Point mutations in a nanobody directed at a Flavobacteriaceae monooxygenase

The target is an antibiotic biosynthesis monooxygenase from Flavobacteriaceae, or possibly one domain of it. The site is a largely helical surface with an adjoining stretch of strand, and it mixes hydrophobic, polar and charged side chains. All structures and binding effects described here are computed, and none has been measured.

Target sequence: MGLSNCETNKENELLDRISKLENEGQLVVQIAELVIDPNKLEAYTVLLQEGIKASVEIEPGVLSLYAMADKEQPNKITVVEIYAGMAAYESHITSPHFLKYKNGTLAMVESLVLTRTIPIIFAAKSN

Starting nanobody, 113 residues: DVQLVESGGGLVQPGGSLRLSCAASESALIKSYMAWYRQGPGEQRELVAVIGISGRTAYADSVKGRFTISRDNAKNMVYLLMSNLRPEDTAVYYCNRLSPGPWGQGTQVTVSS

Modelled complex:
């Protein structure tokens, strides 16, 4: 089966698509900074992973969602979000899997700050 | 200092209808993604409806087909039309952006026969 070649081409295609959309000024690039109730962090992390996996799998306009925890304060989580445009972003926040994540985590999130950004560069090692 | 004020709640029989209103003190609030949430007795707060800037809507499975979210940007209003109400819809209803707070006082809806 030729899935390994498709996977390598898929990664290159994503970076090319991001670069094209950035050059055209269409990307929506956003940083979410969350503070999670430390007593609910494990449960939150499961729901976050499920939401991100579903979003990337189902929505062609969700180009990248990377989530990471502060090493010293793991309940402080940052998500770097890249969407193909405003229509893609609006479709994402009105999707069934986003609503499931939002409802499942409402009581776990102590604060959320969303910052719209202007990207400088997206790079990844290709080999 | 922007405020969202919920109104339109009340006592209604099962199968009845109500329209909730969310008034914003400034138009900037209404020009963003808006949502209705509810919190029933002894329950966690849940998101029930979302409306986007373009007017695209989404609903929780528990209310789909019975509730309609809408907005009137000229009046700085967001609405929730609730139809075919059930006892399970009994809750304090809140409007907000897609954020974990802060919350207003909400408006109580009680569905009882």

Residues are numbered sequentially along each chain, not by an antibody convention. Mutations are always in the binder, and each mutant is built on and compared with the best design so far, the incumbent.

At the start, the binder's CDR2 hydrogen-bonds to target Glu90 through Ile53 and Ser54, and meets target Thr94 through Arg56 and Ala58. Tyr33 in CDR1 rests against target Tyr89, Glu90 and Ile93. In CDR3, Leu98 contacts target Ile93, Phe98 and Lys102, while Pro100 lies against target Val109, Ser111 and Leu112. The framework contributes Tyr37 and Arg45, both on target Leu106, and Leu47, which meets target Leu99 and Asn103.

The first mutant, I53M in CDR2, leaves computed binding about the same. Methionine keeps the backbone hydrogen bond that isoleucine makes to target Glu90, as expected for a contact that needs no particular side chain. Binder Val50 also comes against target Thr94, without evident benefit. The starting design stays the incumbent.

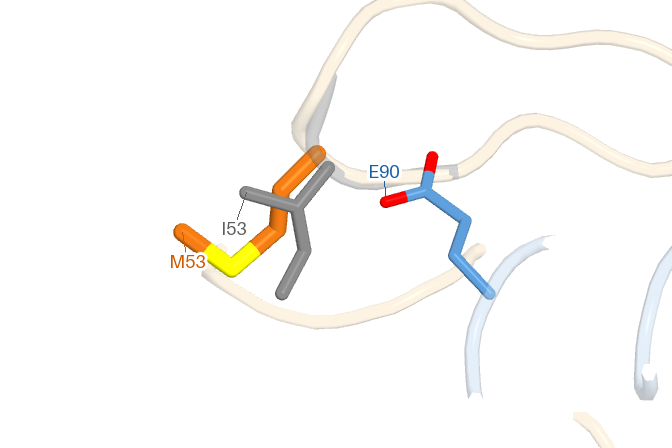
I53M beside target Glu90, with the old side chain gray, the new one orange and target residues blue, as in all close-ups. Each close-up shows one of several predicted models, with close polar atoms joined by dashes; the text goes by what most predictions agree on, which may be fewer bonds.

G52Y, at the neighboring position, is predicted to weaken binding severely. The glycine only grazes target Glu90, and with tyrosine the model finds no reliable way to dock the nanobody. A likely reason is that the ring needs more room than this position offers against the helix.

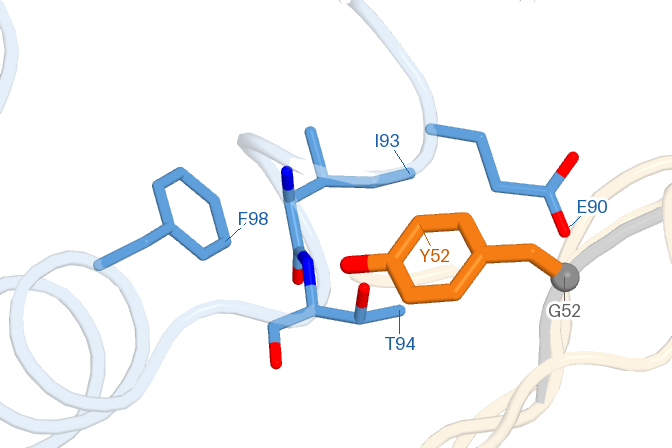
G52Y laid onto the earlier design's pose, with target Glu90, Ile93, Thr94 and Phe98.

With R56Q, also in CDR2, computed binding drops sharply. The arginine lies along target Glu90, Ser91 and Thr94 and hydrogen-bonds to the threonine, whereas the glutamine mutant has no dependable placement. Glutamine is shorter and uncharged, so either reach or a positive charge near the glutamate may be what is missed.

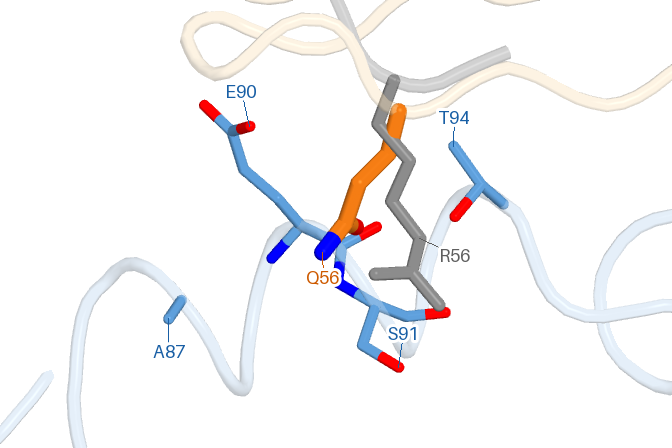
R56Q with target Ala87, Glu90, Ser91 and Thr94.

The I53H mutant is about as likely to bind as the incumbent, by the model. Histidine loses the backbone hydrogen bond to target Glu90 and retains only a glancing contact, which suggests that this bond is dispensable. The starting sequence is kept.

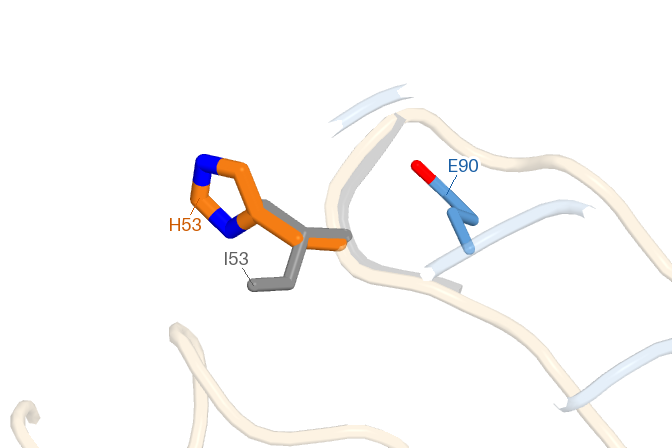
I53H with target Glu90.

G52S is predicted to strengthen binding. Where glycine hardly reaches target Glu90, serine sits against it and forms a hydrogen bond, although binder Ile53 gives up its backbone bond to the same residue. A hydroxyl is a good donor for a carboxylate, and serine appears compact enough to supply one where tyrosine does not fit. This mutant becomes the incumbent.

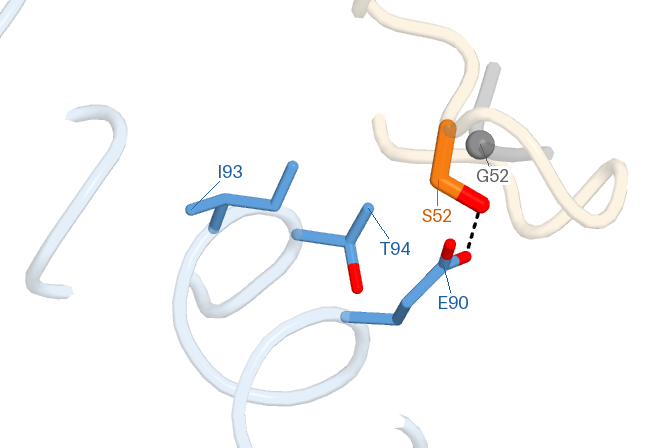
G52S with target Glu90, Ile93 and Thr94.

Further along CDR2, A58I makes the nanobody much less likely to bind, by the model. The alanine methyl rests on target Thr94 and Leu99, and isoleucine yields no credible complex. Although a hydrophobic group might seem to suit the leucine, the branched side chain probably crowds surfaces that are already in contact.

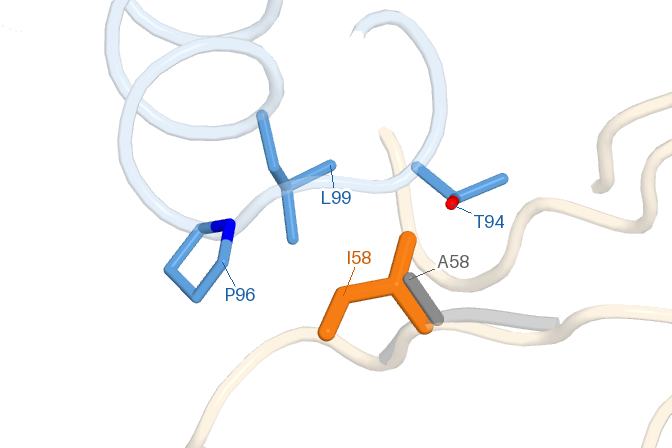
A58I with target Thr94, Pro96 and Leu99.

Computed binding also falls steeply with A58F. Replacing the methyl that contacts target Thr94 and Leu99 with a benzyl group leaves the docking unresolved, consistent with a shortage of space. Alanine stays in the incumbent.

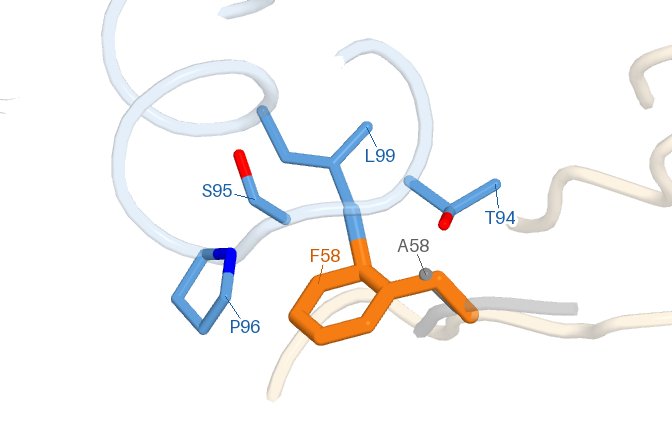
A58F with target Thr94, Ser95, Pro96 and Leu99.

With A58G, computed binding goes up. Glycine makes only faint contact with target Thr94 and Leu99, but binder Val50 now settles against Thr94. Two backbone hydrogen bonds are lost, from binder Ser54 to target Glu90 and from binder Leu98 to target Lys102. Removing the methyl may let the nanobody seat more comfortably, though the Val50 contact alone is a weak explanation, since it also appears with I53M. The incumbent now carries G52S and A58G.

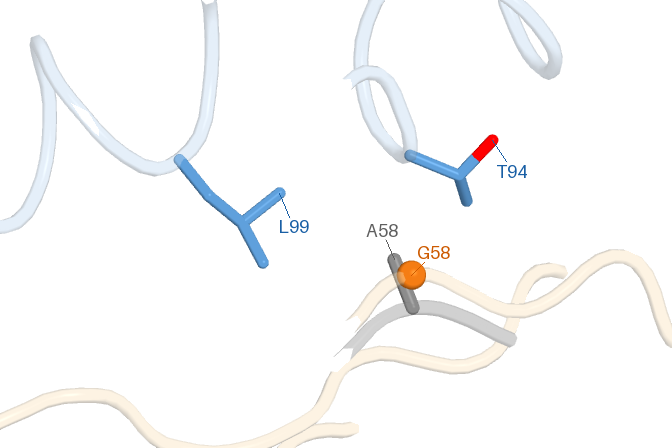
A58G with target Thr94 and Leu99.

S52R is predicted to weaken binding greatly. It removes the serine hydrogen bond to target Glu90, and no trustworthy arrangement of the two proteins emerges. Arginine could in principle pair with the glutamate, but its bulk seems to outweigh that attraction.

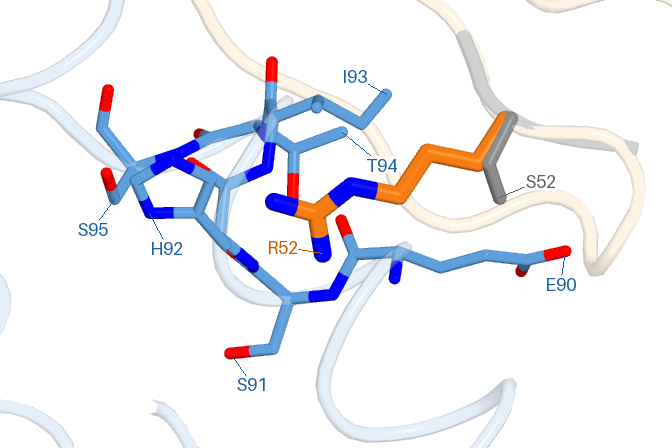
S52R laid onto the earlier design's pose, with target Glu90, Ser91, His92, Ile93, Thr94 and Ser95.

The S52N mutant is far less likely to bind, by the model. Asparagine can donate a hydrogen bond, as serine does to target Glu90, yet the mutant cannot be placed with any certainty. Even an amide may be too large or wrongly oriented here, and serine is retained.

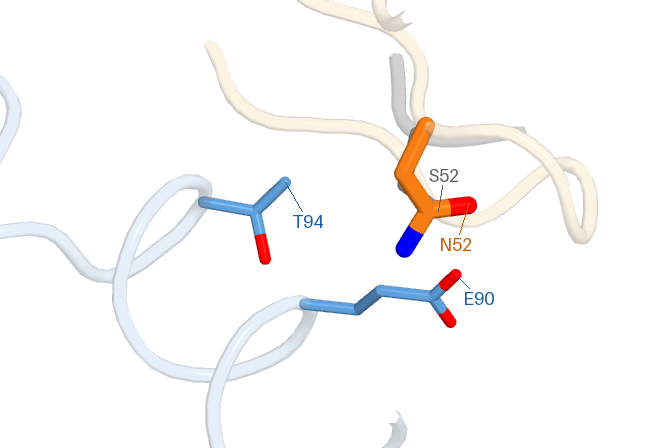
S52N with target Glu90 and Thr94.

G58S sends computed binding down by a large margin. Unlike glycine, serine presses against target Thr94 and hydrogen-bonds to its backbone. Binder Ser54 regains its backbone bond to target Glu90, while binder Val50 loses contact with Thr94. The added bonds do not account for the decline; one possibility is that even a small side chain holds this part of the nanobody off the helix. The incumbent keeps glycine.

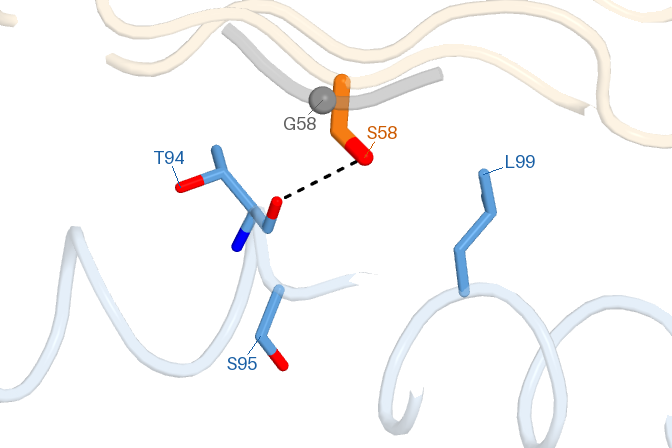
G58S with target Thr94, Ser95 and Leu99.

In CDR3, S99N is predicted to strengthen binding. The serine has no consistent target contact, whereas asparagine hydrogen-bonds to target Lys102 and lies against target Leu112. Its amide oxygen is a suitable acceptor for lysine, and its extra length plausibly brings both residues within reach. Binder Ser54 also recovers its backbone bond to target Glu90, and binder Leu98 rests against target Phe98. S99N joins G52S and A58G in the incumbent.

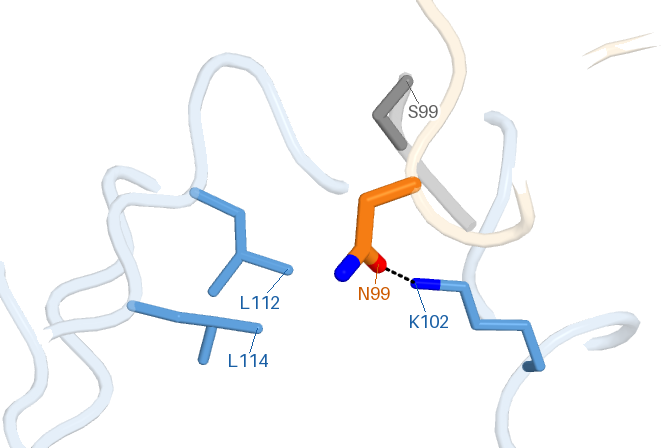
S99N with target Lys102, Leu112 and Leu114.

On this background, S52Y brings a large fall in computed binding. The serine contact with target Glu90 is given up, and the model again cannot settle on a complex. Tyrosine thus fares as it does in G52Y, suggesting that a hydroxyl helps here only on a short side chain.

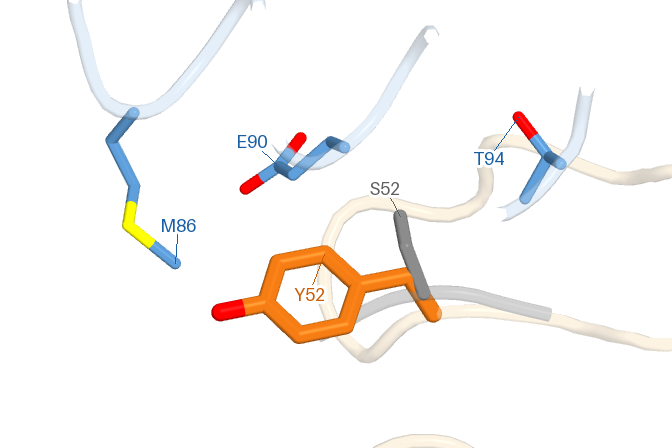
S52Y with target Met86, Glu90 and Thr94.

The CDR1 mutation Y33R is predicted to weaken binding. Arginine preserves the tyrosine's contacts with target Tyr89 and Ile93 and forms a salt bridge with target Glu90, but it also comes close to target Arg116. Repulsion between the two positive charges may cost more than the salt bridge returns.

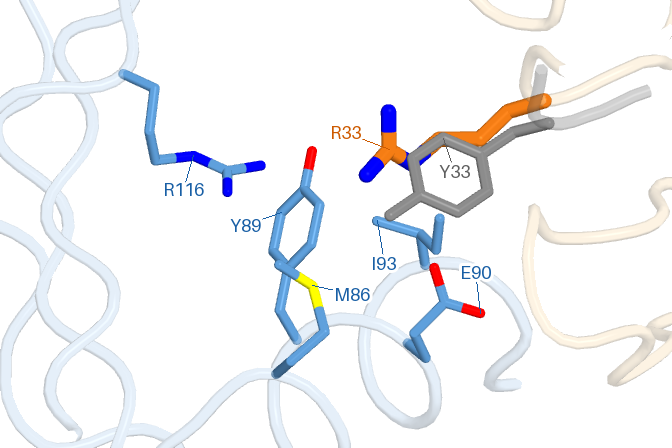
Y33R with target Met86, Tyr89, Glu90, Ile93 and Arg116.

Y33E produces no clear change in computed binding. Of the tyrosine's three partners, glutamate keeps target Ile93 and loses Tyr89 and Glu90, while binder Leu98 gains contact with target Lys102. The aromatic ring therefore seems inessential, and tolerance of a negative charge fits the idea that arginine suffers from its positive neighbor. Tyr33 remains in the incumbent.

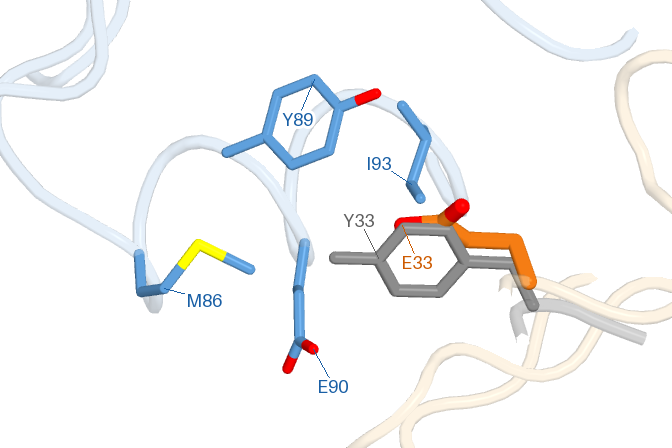
Y33E with target Met86, Tyr89, Glu90 and Ile93.

Back in CDR2, the G58D mutant is much less likely to bind, by the model. Glycine just skims target Thr94 and Leu99, and aspartate gives no convincing docked structure. It presumably adds both unwanted volume and a charge that is costly to bury beside leucine.

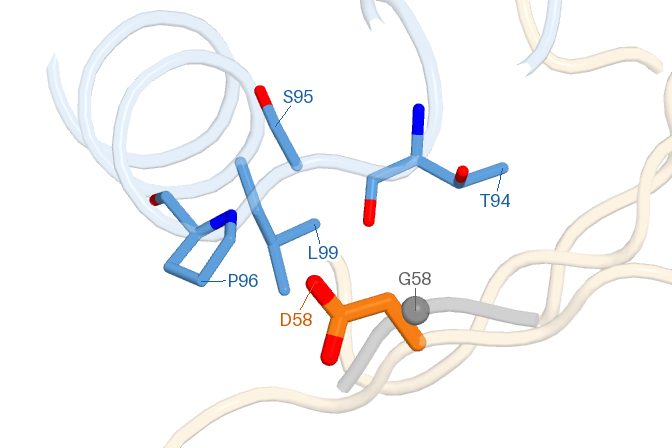
G58D with target Thr94, Ser95, Pro96 and Leu99.

G58R is likewise predicted to weaken binding substantially. With arginine in place of the glycine facing target Thr94 and Leu99, the nanobody's position is undetermined. Since acidic, basic, polar and larger hydrophobic residues all fare poorly here, size is the likeliest shared cause, and glycine stays.

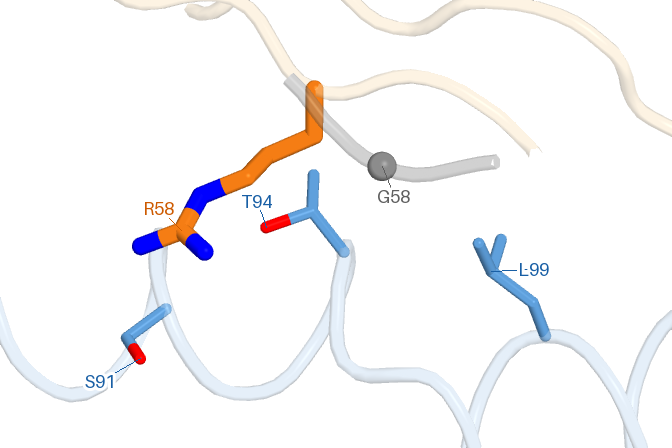
G58R with target Ser91, Thr94 and Leu99.

Computed binding holds roughly level with S54T in CDR2. Threonine keeps the side-chain hydrogen bond to target Glu90 and lies more closely against it, but lacks the serine's backbone bond. Binder Leu98 also picks up contact with target Lys102. Either hydroxyl residue appears adequate, and the incumbent is unchanged.

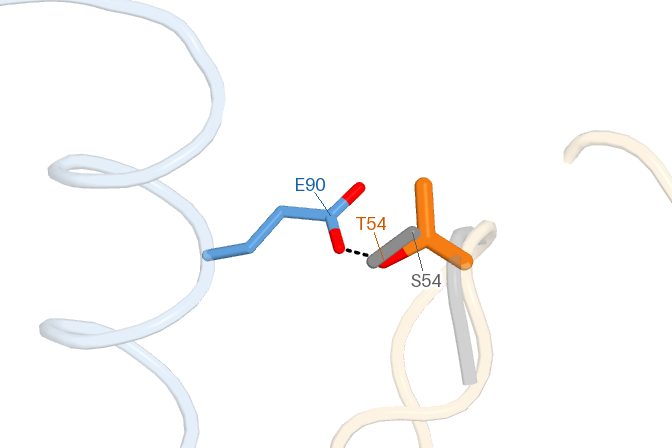
S54T with target Glu90.

Y59W, at the end of CDR2, has no appreciable predicted effect on binding. Both aromatic residues merely brush target Leu99, so the larger ring finds nothing more to cover. Contact between binder Leu98 and target Lys102 appears again without a clear gain, and the mutation is not adopted.

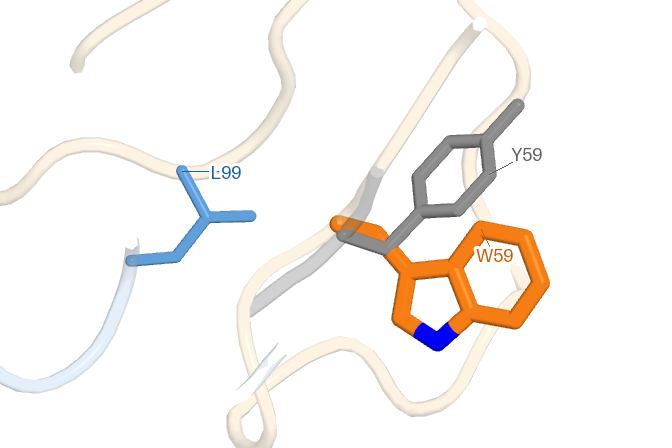
Y59W with target Leu99.

The best design overall carries G52S, A58G and S99N. The model places it on the target with confidence and finds it far more likely to bind than the starting nanobody.

Final sequence: DVQLVESGGGLVQPGGSLRLSCAASESALIKSYMAWYRQGPGEQRELVAVISISGRTGYADSVKGRFTISRDNAKNMVYLLMSNLRPEDTAVYYCNRLNPGPWGQGTQVTVSS

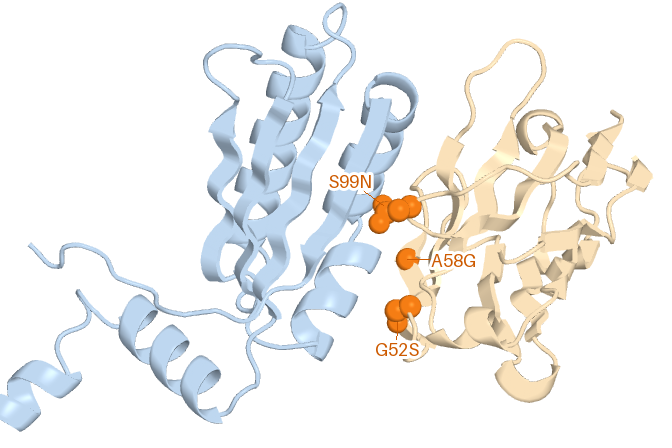
The whole final complex, with the target pale blue, the binder pale orange and side chains that differ from the start as orange spheres.

For this target, the predictions favor small hydroxyl donors around Glu90, supplied by serine at binder position 52 and serine or threonine at 54. They favor keeping binder Arg56, which in the final complex lies along target Glu90 and hydrogen-bonds to target Ser91. Glycine is preferred at binder position 58, with binder Val50 covering target Thr94 and Leu99. At binder position 99, asparagine links target Lys102 and Leu112. The remaining hydrophobic contacts, untested by mutation, come from binder Leu98 on target Ile93 and Phe98, binder Leu47 on target Leu99, and binder Tyr37 on target Leu106.

Binder positions 53 and 59 tolerate the substitutions tried, and position 33 accepts tyrosine or glutamate against target Ile93. The predictions argue against a positive charge at 33 near target Arg116, glutamine at 56, residues larger than serine at 52, and residues larger than alanine at 58, even one that adds a hydrogen bond.